# Fitting a nanobody to a DUF4157 domain-containing protein

A helical tyrosine, the second of an adjacent pair, is the most distinctive residue at this site on the DUF4157 domain-containing protein, offering a ring for packing and a hydroxyl for hydrogen bonding. Every structure and binding outcome below was computed, not measured.

Target sequence: MKIVQNKLIPPKGFIAITLFGVVFARKELNETSKNHEAIHVKQGNEMLWVFFYLWYCIEWLIRLIQYRDKMLAYYNISFEREAYINQLDDEYLIKRKLFSWIKYL

Starting nanobody: EVQLVESGGGLVQPGGSLRLSCAASGGTSSINVMGWFRQAPGKEREFVAAIFLGHDYPAYADSVKGRFTISADNSKNTAYLQMNSLKPEDTAVYYCAKPAYGGTADWGQGTLVTVSS

The predicted pose of the binder on its target:
Amino acid sequence: MKIVQNKLIPPKGFIAITLFGVVFARKELNETSKNHEAIHVKQGNEMLWVFFYLWYCIEWLIRLIQYRDKMLAYYNISFEREAYINQLDDEYLIKRKLFSWIKYL
Amino acid sequence: EVQLVESGGGLVQPGGSLRLSCAASGGTSSINVMGWFRQAPGKEREFVAAIFLGHDYPAYADSVKGRFTISADNSKNTAYLQMNSLKPEDTAVYYCAKPAYGGTADWGQGTLVTVSS
């Protein structure tokens, strides 16, 4: 997993974003944040990145309608649910099965 | 700021059961995940189970799968850990945790579970 520390990406208010297997961070990531973004790398790779972004955007819009709150929508995207529930588990990436995000729909 | 209060720990015989509770208060924009971790003397803290409040999406460590059941009452912002078929190896301080944005977590004070004959 490649991490690029910079001042431009992601937008202010966010610490890190994963784009095509590369993690862009505004500041040094702790191990929990690294694990969170590594889960997204697994999700993106198995969905060939294009489908990952398409599904992410569609689901975010659905959750936005459901919750009427941008951050609640974000936290409740299936990809994000998987990442947040498992980010504190150091063993998760070893035991993760393909398409595990589907369980969090 | 979120405050977490664990309860339900105690002494139990092998094969017995306990139910832990973790109530969350404060913080209105928190991530809706609550988890349980444990730390035995001389060991590193390890993941036990986690759940999304308001949904039934449980996650378990392999060591407790089939024996422990995590559940939640979203109206009370409370997660429960039902621990069955307890073994001496389950003896630890059990901590409730709620992940926060930025890779941190809010932690409770911990509740001691002792499994001994």

Numbering runs sequentially along each chain, without an antibody scheme. Each candidate was built on the baseline, meaning the best design up to that point.

## CDR1 and its neighboring loops

With Ser30Tyr, the complex was predicted to form more readily. The starting nanobody had no reliable docking position, whereas its new Tyr30 hydrogen-bonded to target Asp69 and rested against that residue, Met71, Leu72 and Tyr75. The ring probably covered a hydrophobic patch that serine was too small to fill. This became the baseline.

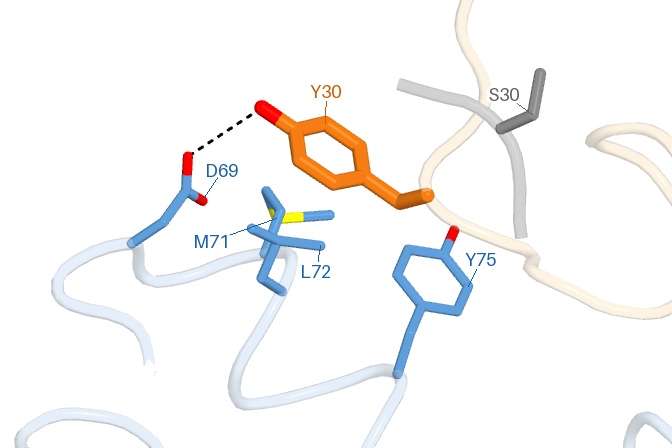
Ser30Tyr is shown with the old side chain gray, the new one orange, and target Asp69, Met71, Leu72 and Tyr75 blue. Dashes in these pictures mark polar contacts in a single prediction; the description keeps to bonds found in a majority of the models.

Gly102Asp, in CDR3, was modelled as neutral for binding. Glycine had grazed target Ile15, Asn30 and Ser33, and aspartate brushed only the latter two. The charge apparently found no partner, and the baseline stood.

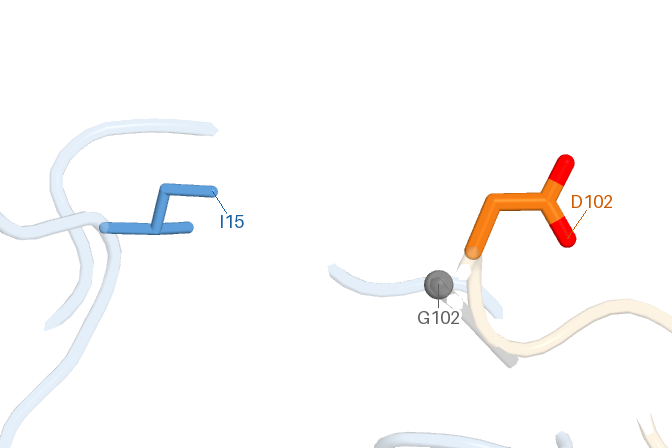
Gly102Asp is shown beside target Ile15.

The binder bearing Tyr57Ile, in CDR2, was expected to stick about as well as the baseline. Tyrosine had packed against target Arg81 and Tyr104 and hydrogen-bonded to Arg81 and the target's Leu105 backbone. Isoleucine kept only the Tyr104 contact, suggesting that those bonds brought little net benefit. The mutation was not adopted here.

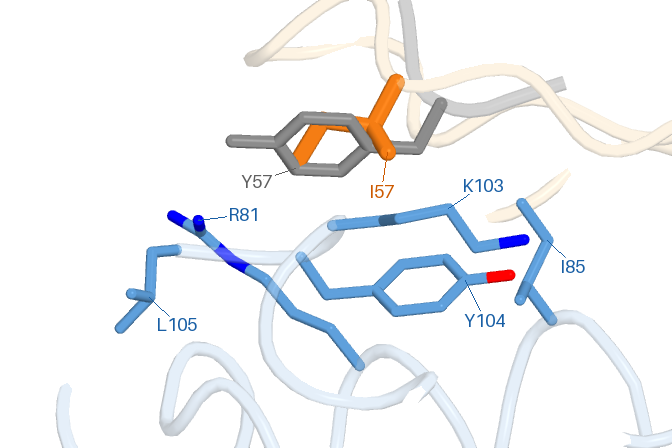
Tyr57Ile is shown among target Arg81, Ile85, Tyr104 and Leu105.

For Tyr30Ser/Val33Asn/Gly103Pro, the computed outcome was strongly negative for binding, and no dependable pose emerged. The candidate removed the Tyr30 ring and put a polar amide where Val33 had met target Tyr84 and Ile85. Proline also constrained the backbone where Gly103 had hydrogen-bonded to target Asn30. Any of these could have done the damage.

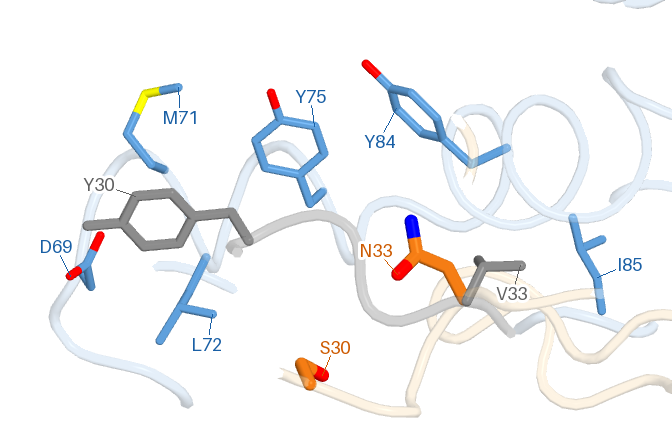
Tyr30Ser/Val33Asn is overlaid on the earlier pose, near target Met71, Tyr75, Tyr84 and Ile85.

Grafting Ile31Trp/Pro99Asn/Gly102Gln onto the baseline loosened its predicted grip and left its placement uncertain. Binder Ile31 had sat against target Tyr75 and Tyr84, while Pro99 and Gly102 made only glancing contacts. Tryptophan may have been too bulky beside those rings, but it was not tested alone.

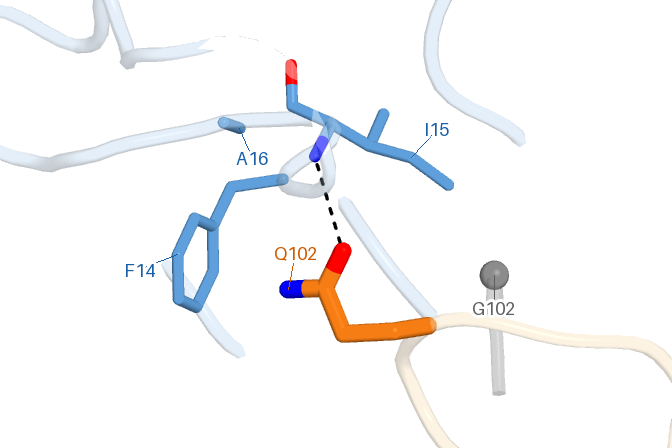
Gly102Gln is shown with target Phe14, Ile15 and Ala16.

## CDR2 and the surrounding helical contacts

Tyr57Ile/Pro58Thr/Thr104Asn likely favored complex formation, according to the prediction. Binder Ile57 lay against target Arg81 and Tyr104, while Thr58 skimmed target Ile85 and Asn104, like the threonine before it, grazed target Asn30. Binder His55 gained a hydrogen bond to target Asn76, and Ala59 came off target Ile85. Since Tyr57Ile alone had been neutral, the gain seemed to need at least one companion, perhaps through a shift in CDR2. All three were carried forward.

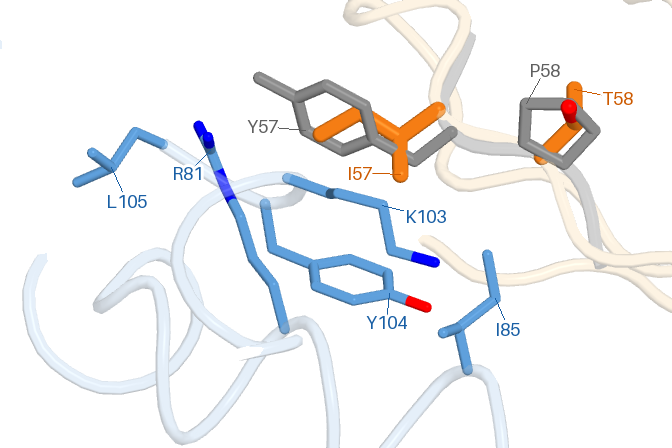
Tyr57Ile/Pro58Thr is shown facing target Arg81, Ile85 and Tyr104.

With Tyr30Phe/Ile51Gly/Tyr101His, the complex was predicted to form far less readily, and docking became unreliable. Phenylalanine lacked the hydroxyl that presumably bonded to target Asp69, and histidine replaced a ring that had leaned on target Tyr75. Binder Ile51 hardly reached the target, but this position usually faces the nanobody core, so glycine may have undermined CDR2.

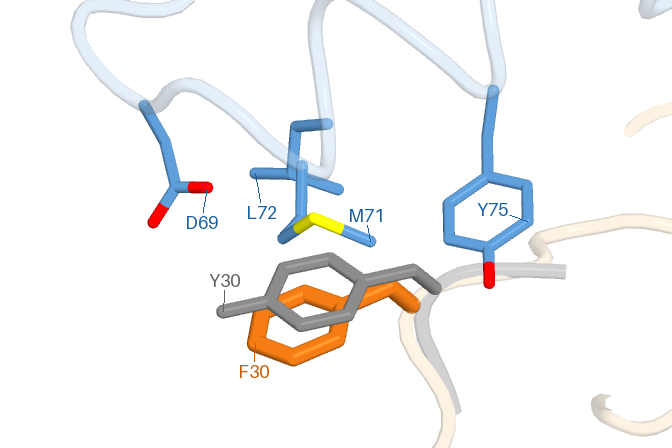
Tyr30Phe is shown against target Asp69, Met71, Leu72 and Tyr75.

Val33Arg/Ile51Val/Gly102Gln was modelled as highly unfavorable for binding, with no convincing pose. Of the replaced residues, only Val33 had made firm contact, against target Tyr84 and Ile85. A long, charged arginine on that nonpolar surface was a plausible cause, though not an isolated one.

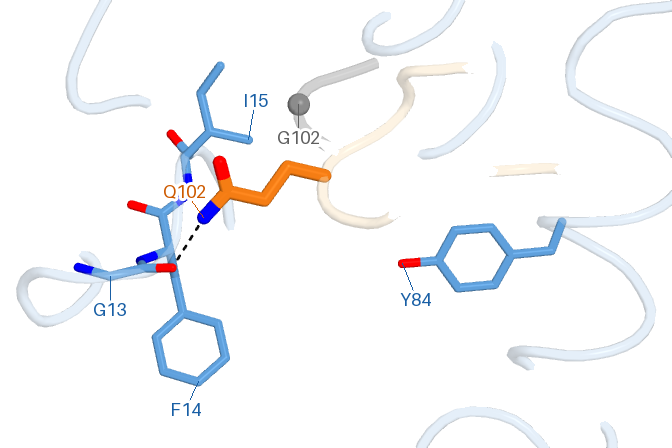
Gly102Gln is shown with target Gly13, Phe14, Ile15 and Tyr84.

The binder bearing Ile31Phe/Ile51Met/Asn104Ala was expected to stick much worse than the baseline and could not be placed with confidence. Binder Ile51 and Asn104 had been marginal contacts. Phenylalanine might have crowded target Tyr75 and Tyr84 where Ile31 had fitted, or methionine might have disturbed the support under CDR2.

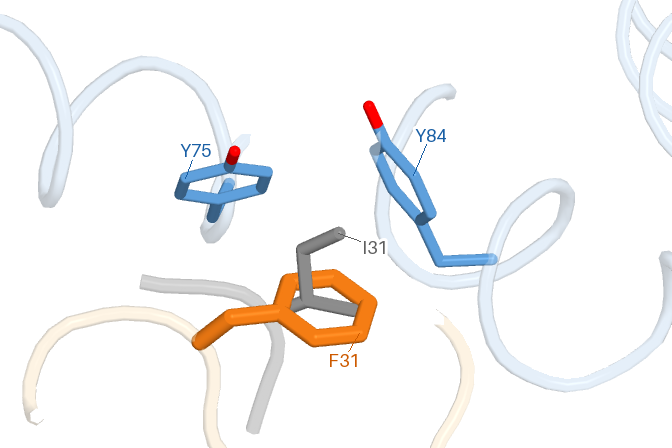
Ile31Phe is shown beside target Tyr75 and Tyr84.

Ile51Met/Ile57Val/Ala97Pro gave a sharply negative computed result and no settled pose. Valine shortened the side chain lying on target Arg81 and Tyr104. Binder Ile51 and Ala97 had only brushed target Ile85 and Leu88, respectively, so any harm there was probably structural, such as proline distorting the base of CDR3.

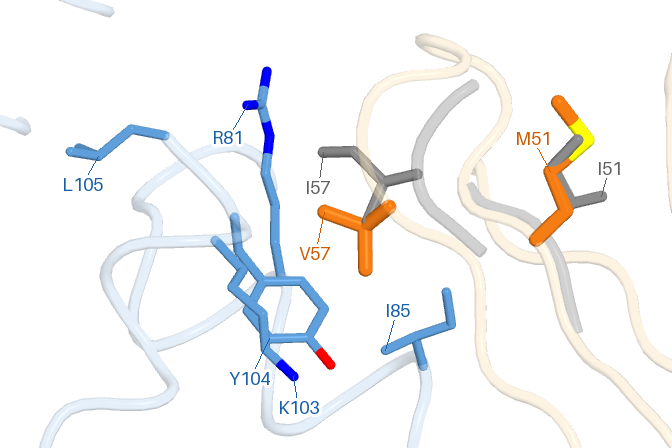
Ile57Val/Ile51Met is overlaid on the earlier pose, near target Arg81, Ile85 and Tyr104.

Adding Tyr30Ser/His55Asp/Gly103Pro greatly weakened the predicted grip, leaving no trustworthy docking. Binder His55 had hydrogen-bonded to target Tyr67, Asn76 and Arg81. Aspartate could not be singled out, because the candidate also removed the Tyr30 ring and altered the backbone facing target Asn30, as an earlier losing candidate had.

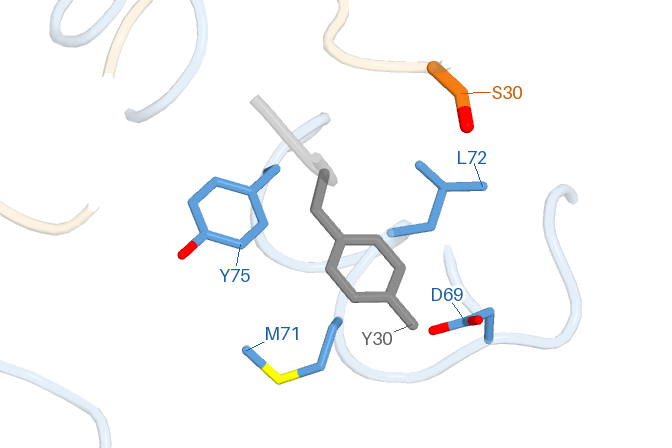
Tyr30Ser is overlaid on the earlier pose, with target Asp69, Met71, Leu72 and Tyr75.

Ala50Ser/Ile51His/Pro99Leu likely disfavored complex formation in the model. Binder Ser50 traded packing on target Ile85 for a hydrogen bond to its backbone, His51 stayed peripheral, and Ile57 gained contact with Ile85. Leu99 pressed on target Tyr84 and Gln87, which proline had only skimmed. However, binder His55 lost its hold on target Arg81, and Gly103 its bond to target Asn30. Those losses may have outweighed the gains.

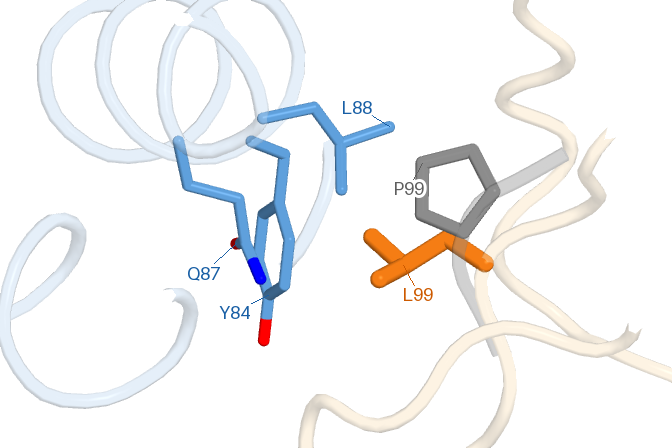
Pro99Leu is shown with target Tyr84, Gln87 and Leu88.

With Tyr30Leu/Ile57Tyr/Gly103Leu, the complex was expected to form less readily, and its geometry was uncertain. Tyrosine had been tolerated at binder position 57 before, which made the other mutations likelier causes. Leu30 offered neither ring nor hydroxyl, and Leu103 added bulk where glycine had approached target Asn30.

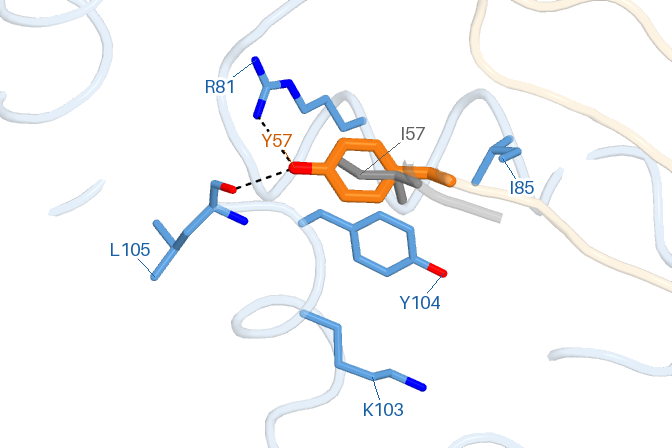
Ile57Tyr is shown near target Arg81, Tyr104 and Leu105.

Ile57Phe alone was predicted to be unfavorable for binding. Phenylalanine still met target Arg81 and Tyr104, but binder Tyr30 lost target Asp69 and Val33 lost target Tyr84, while CDR3 gained hydrogen bonds to target Ser33 and Asn30. Size alone was a poor explanation, since tyrosine had matched isoleucine in an earlier background. Perhaps a ring without tyrosine's hydrogen bonds seated the binder differently. The baseline kept Ile57.

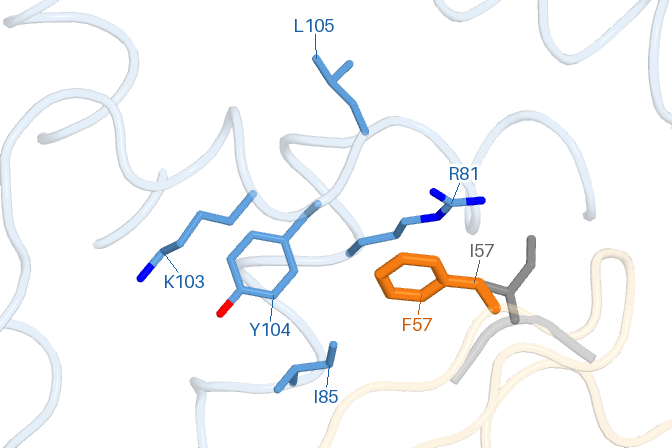
Ile57Phe is shown near target Arg81, Ile85 and Tyr104, with the old binder laid onto the new pose.

## CDR3, the framework and the CDR2 edge

The binder bearing Tyr101Pro/Ala105Leu was modelled as sticking better than the baseline. Proline gave up tyrosine's contact with target Tyr75, while leucine offered target Leu88 more nonpolar surface than alanine had. Binder Phe47 also reached Leu88, Ala59 returned to target Ile85, and Asp62 formed a salt bridge with target Lys95, although Ile57 left target Arg81. Closer framework engagement may have explained the gain. Both mutations were kept, their separate effects unknown.

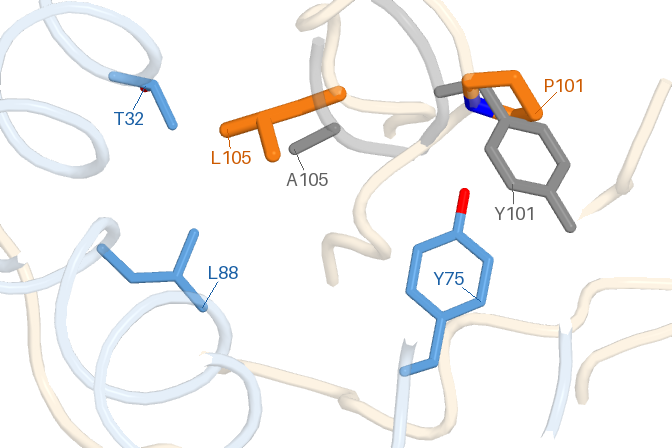
Ala105Leu/Tyr101Pro is shown with target Thr32, Tyr75 and Leu88.

For Phe52Leu/Ala59Pro/Gly102His, the computed outcome was essentially flat. Binder Leu52 and Pro59 preserved packing against target Arg81 and Ile85, respectively, and His102 reached target Gly13. That addition may have been offset by the loss of Tyr30 packing on target Asp69 and of hydrogen bonds to target Lys95 and Asn30. The baseline was unchanged.

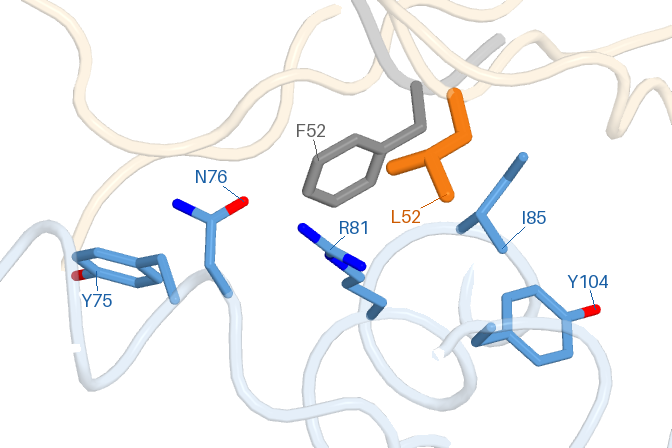
Phe52Leu is shown among target Tyr75, Asn76, Arg81 and Ile85.

Grafting Phe52Asp/His55Asn/Gly102Asp onto the baseline improved its predicted grip. Where phenylalanine had leaned on target Arg81, Asp52 packed against target Tyr75 and hydrogen-bonded to it. Asn55 surrendered histidine's bond to Arg81, and Asp102 turned a glancing contact with target Lys27 into a backbone hydrogen bond.

CDR1 adjusted too: binder Asn32 made a backbone bond to target Tyr75, and Tyr30 exchanged target Asp69 and Leu72 for Tyr74. Binder Ile57 regained target Arg81, while Ala50 left target Ile85. Smaller, polar CDR2 residues may have allowed a closer fit around Tyr75, given that Gly102Asp alone had earlier been neutral. All three entered the baseline.

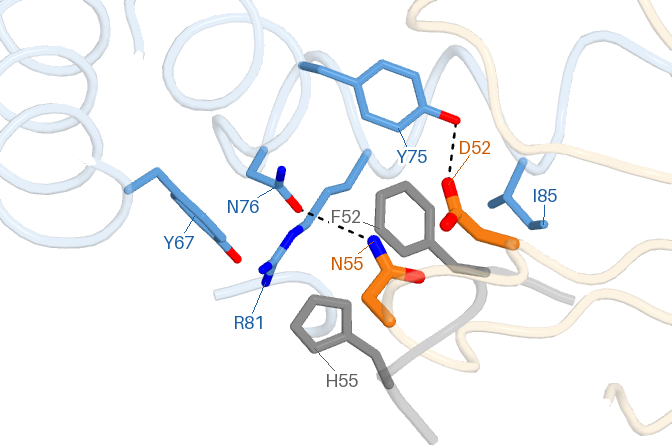
Phe52Asp/His55Asn is shown with target Tyr67, Tyr75, Asn76 and Arg81.

Ile31Leu/Pro101Ala/Asp102Tyr was predicted to disfavor complex formation. Binder Leu31 touched target Tyr75 as well as Tyr84, and Ala101 found no lasting partner. Tyr102 lay on target Ile15 and Lys27, with its backbone bond now going to target Asn30. Binder Tyr30 moved back from target Tyr74 to Asp69 and Leu72, while the Asn32 bond to target Tyr75 and the Val33 contact with target Tyr84 disappeared. Disturbing CDR1 possibly cost more than the new packing returned, and the candidate was dropped.

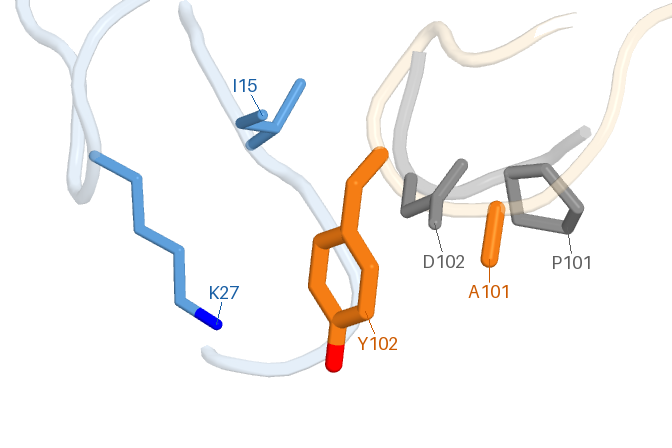
Asp102Tyr/Pro101Ala is shown beside target Ile15 and Lys27.

## The whole interface

The best design combined Ser30Tyr/Phe52Asp/His55Asn/Tyr57Ile/Pro58Thr/Tyr101Pro/Gly102Asp/Thr104Asn/Ala105Leu. Its interface was modelled confidently, and its predicted binding was far better than that of the starting nanobody.

Final sequence: EVQLVESGGGLVQPGGSLRLSCAASGGTSYINVMGWFRQAPGKEREFVAAIDLGNDITAYADSVKGRFTISADNSKNTAYLQMNSLKPEDTAVYYCAKPAPDGNLDWGQGTLVTVSS

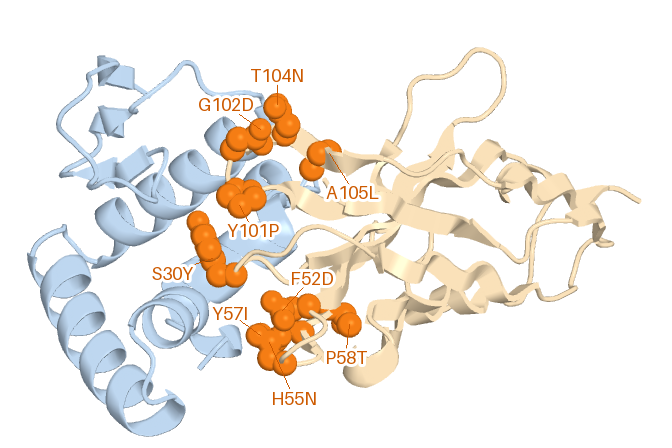
The final complex is shown with the target pale blue, the binder pale orange, and side chains that differ from the start as orange spheres.

The predictions favored a tyrosine at binder position 30, covering target Met71, Tyr74 and Tyr75, and this was the only gain traced to a single mutation. They also favored branched aliphatic residues along the helices: Ile31 and Val33 at target Tyr84, Val33 also at Ile85, and Ile57 against target Arg81, Ile85 and Tyr104. Target Leu88 was surrounded by the binder's nonpolar Phe37, Phe47, Pro99 and Leu105.

Polar contacts completed the preferred arrangement. Binder Asp52 and the Asn32 backbone bonded to target Tyr75, acidic Asp62 paired with target Lys95, and binder residues 102 to 104 held target Lys27 and Asn30, largely through the CDR3 backbone.

The predictions argued directly against phenylalanine at binder position 57. They also disfavored every candidate that replaced Tyr30, Ile31 or Gly103, made Val33 polar or charged, or altered the scarcely contacting Ile51. Those mutations always came in groups, so the case for leaving each of these residues alone remained an inference.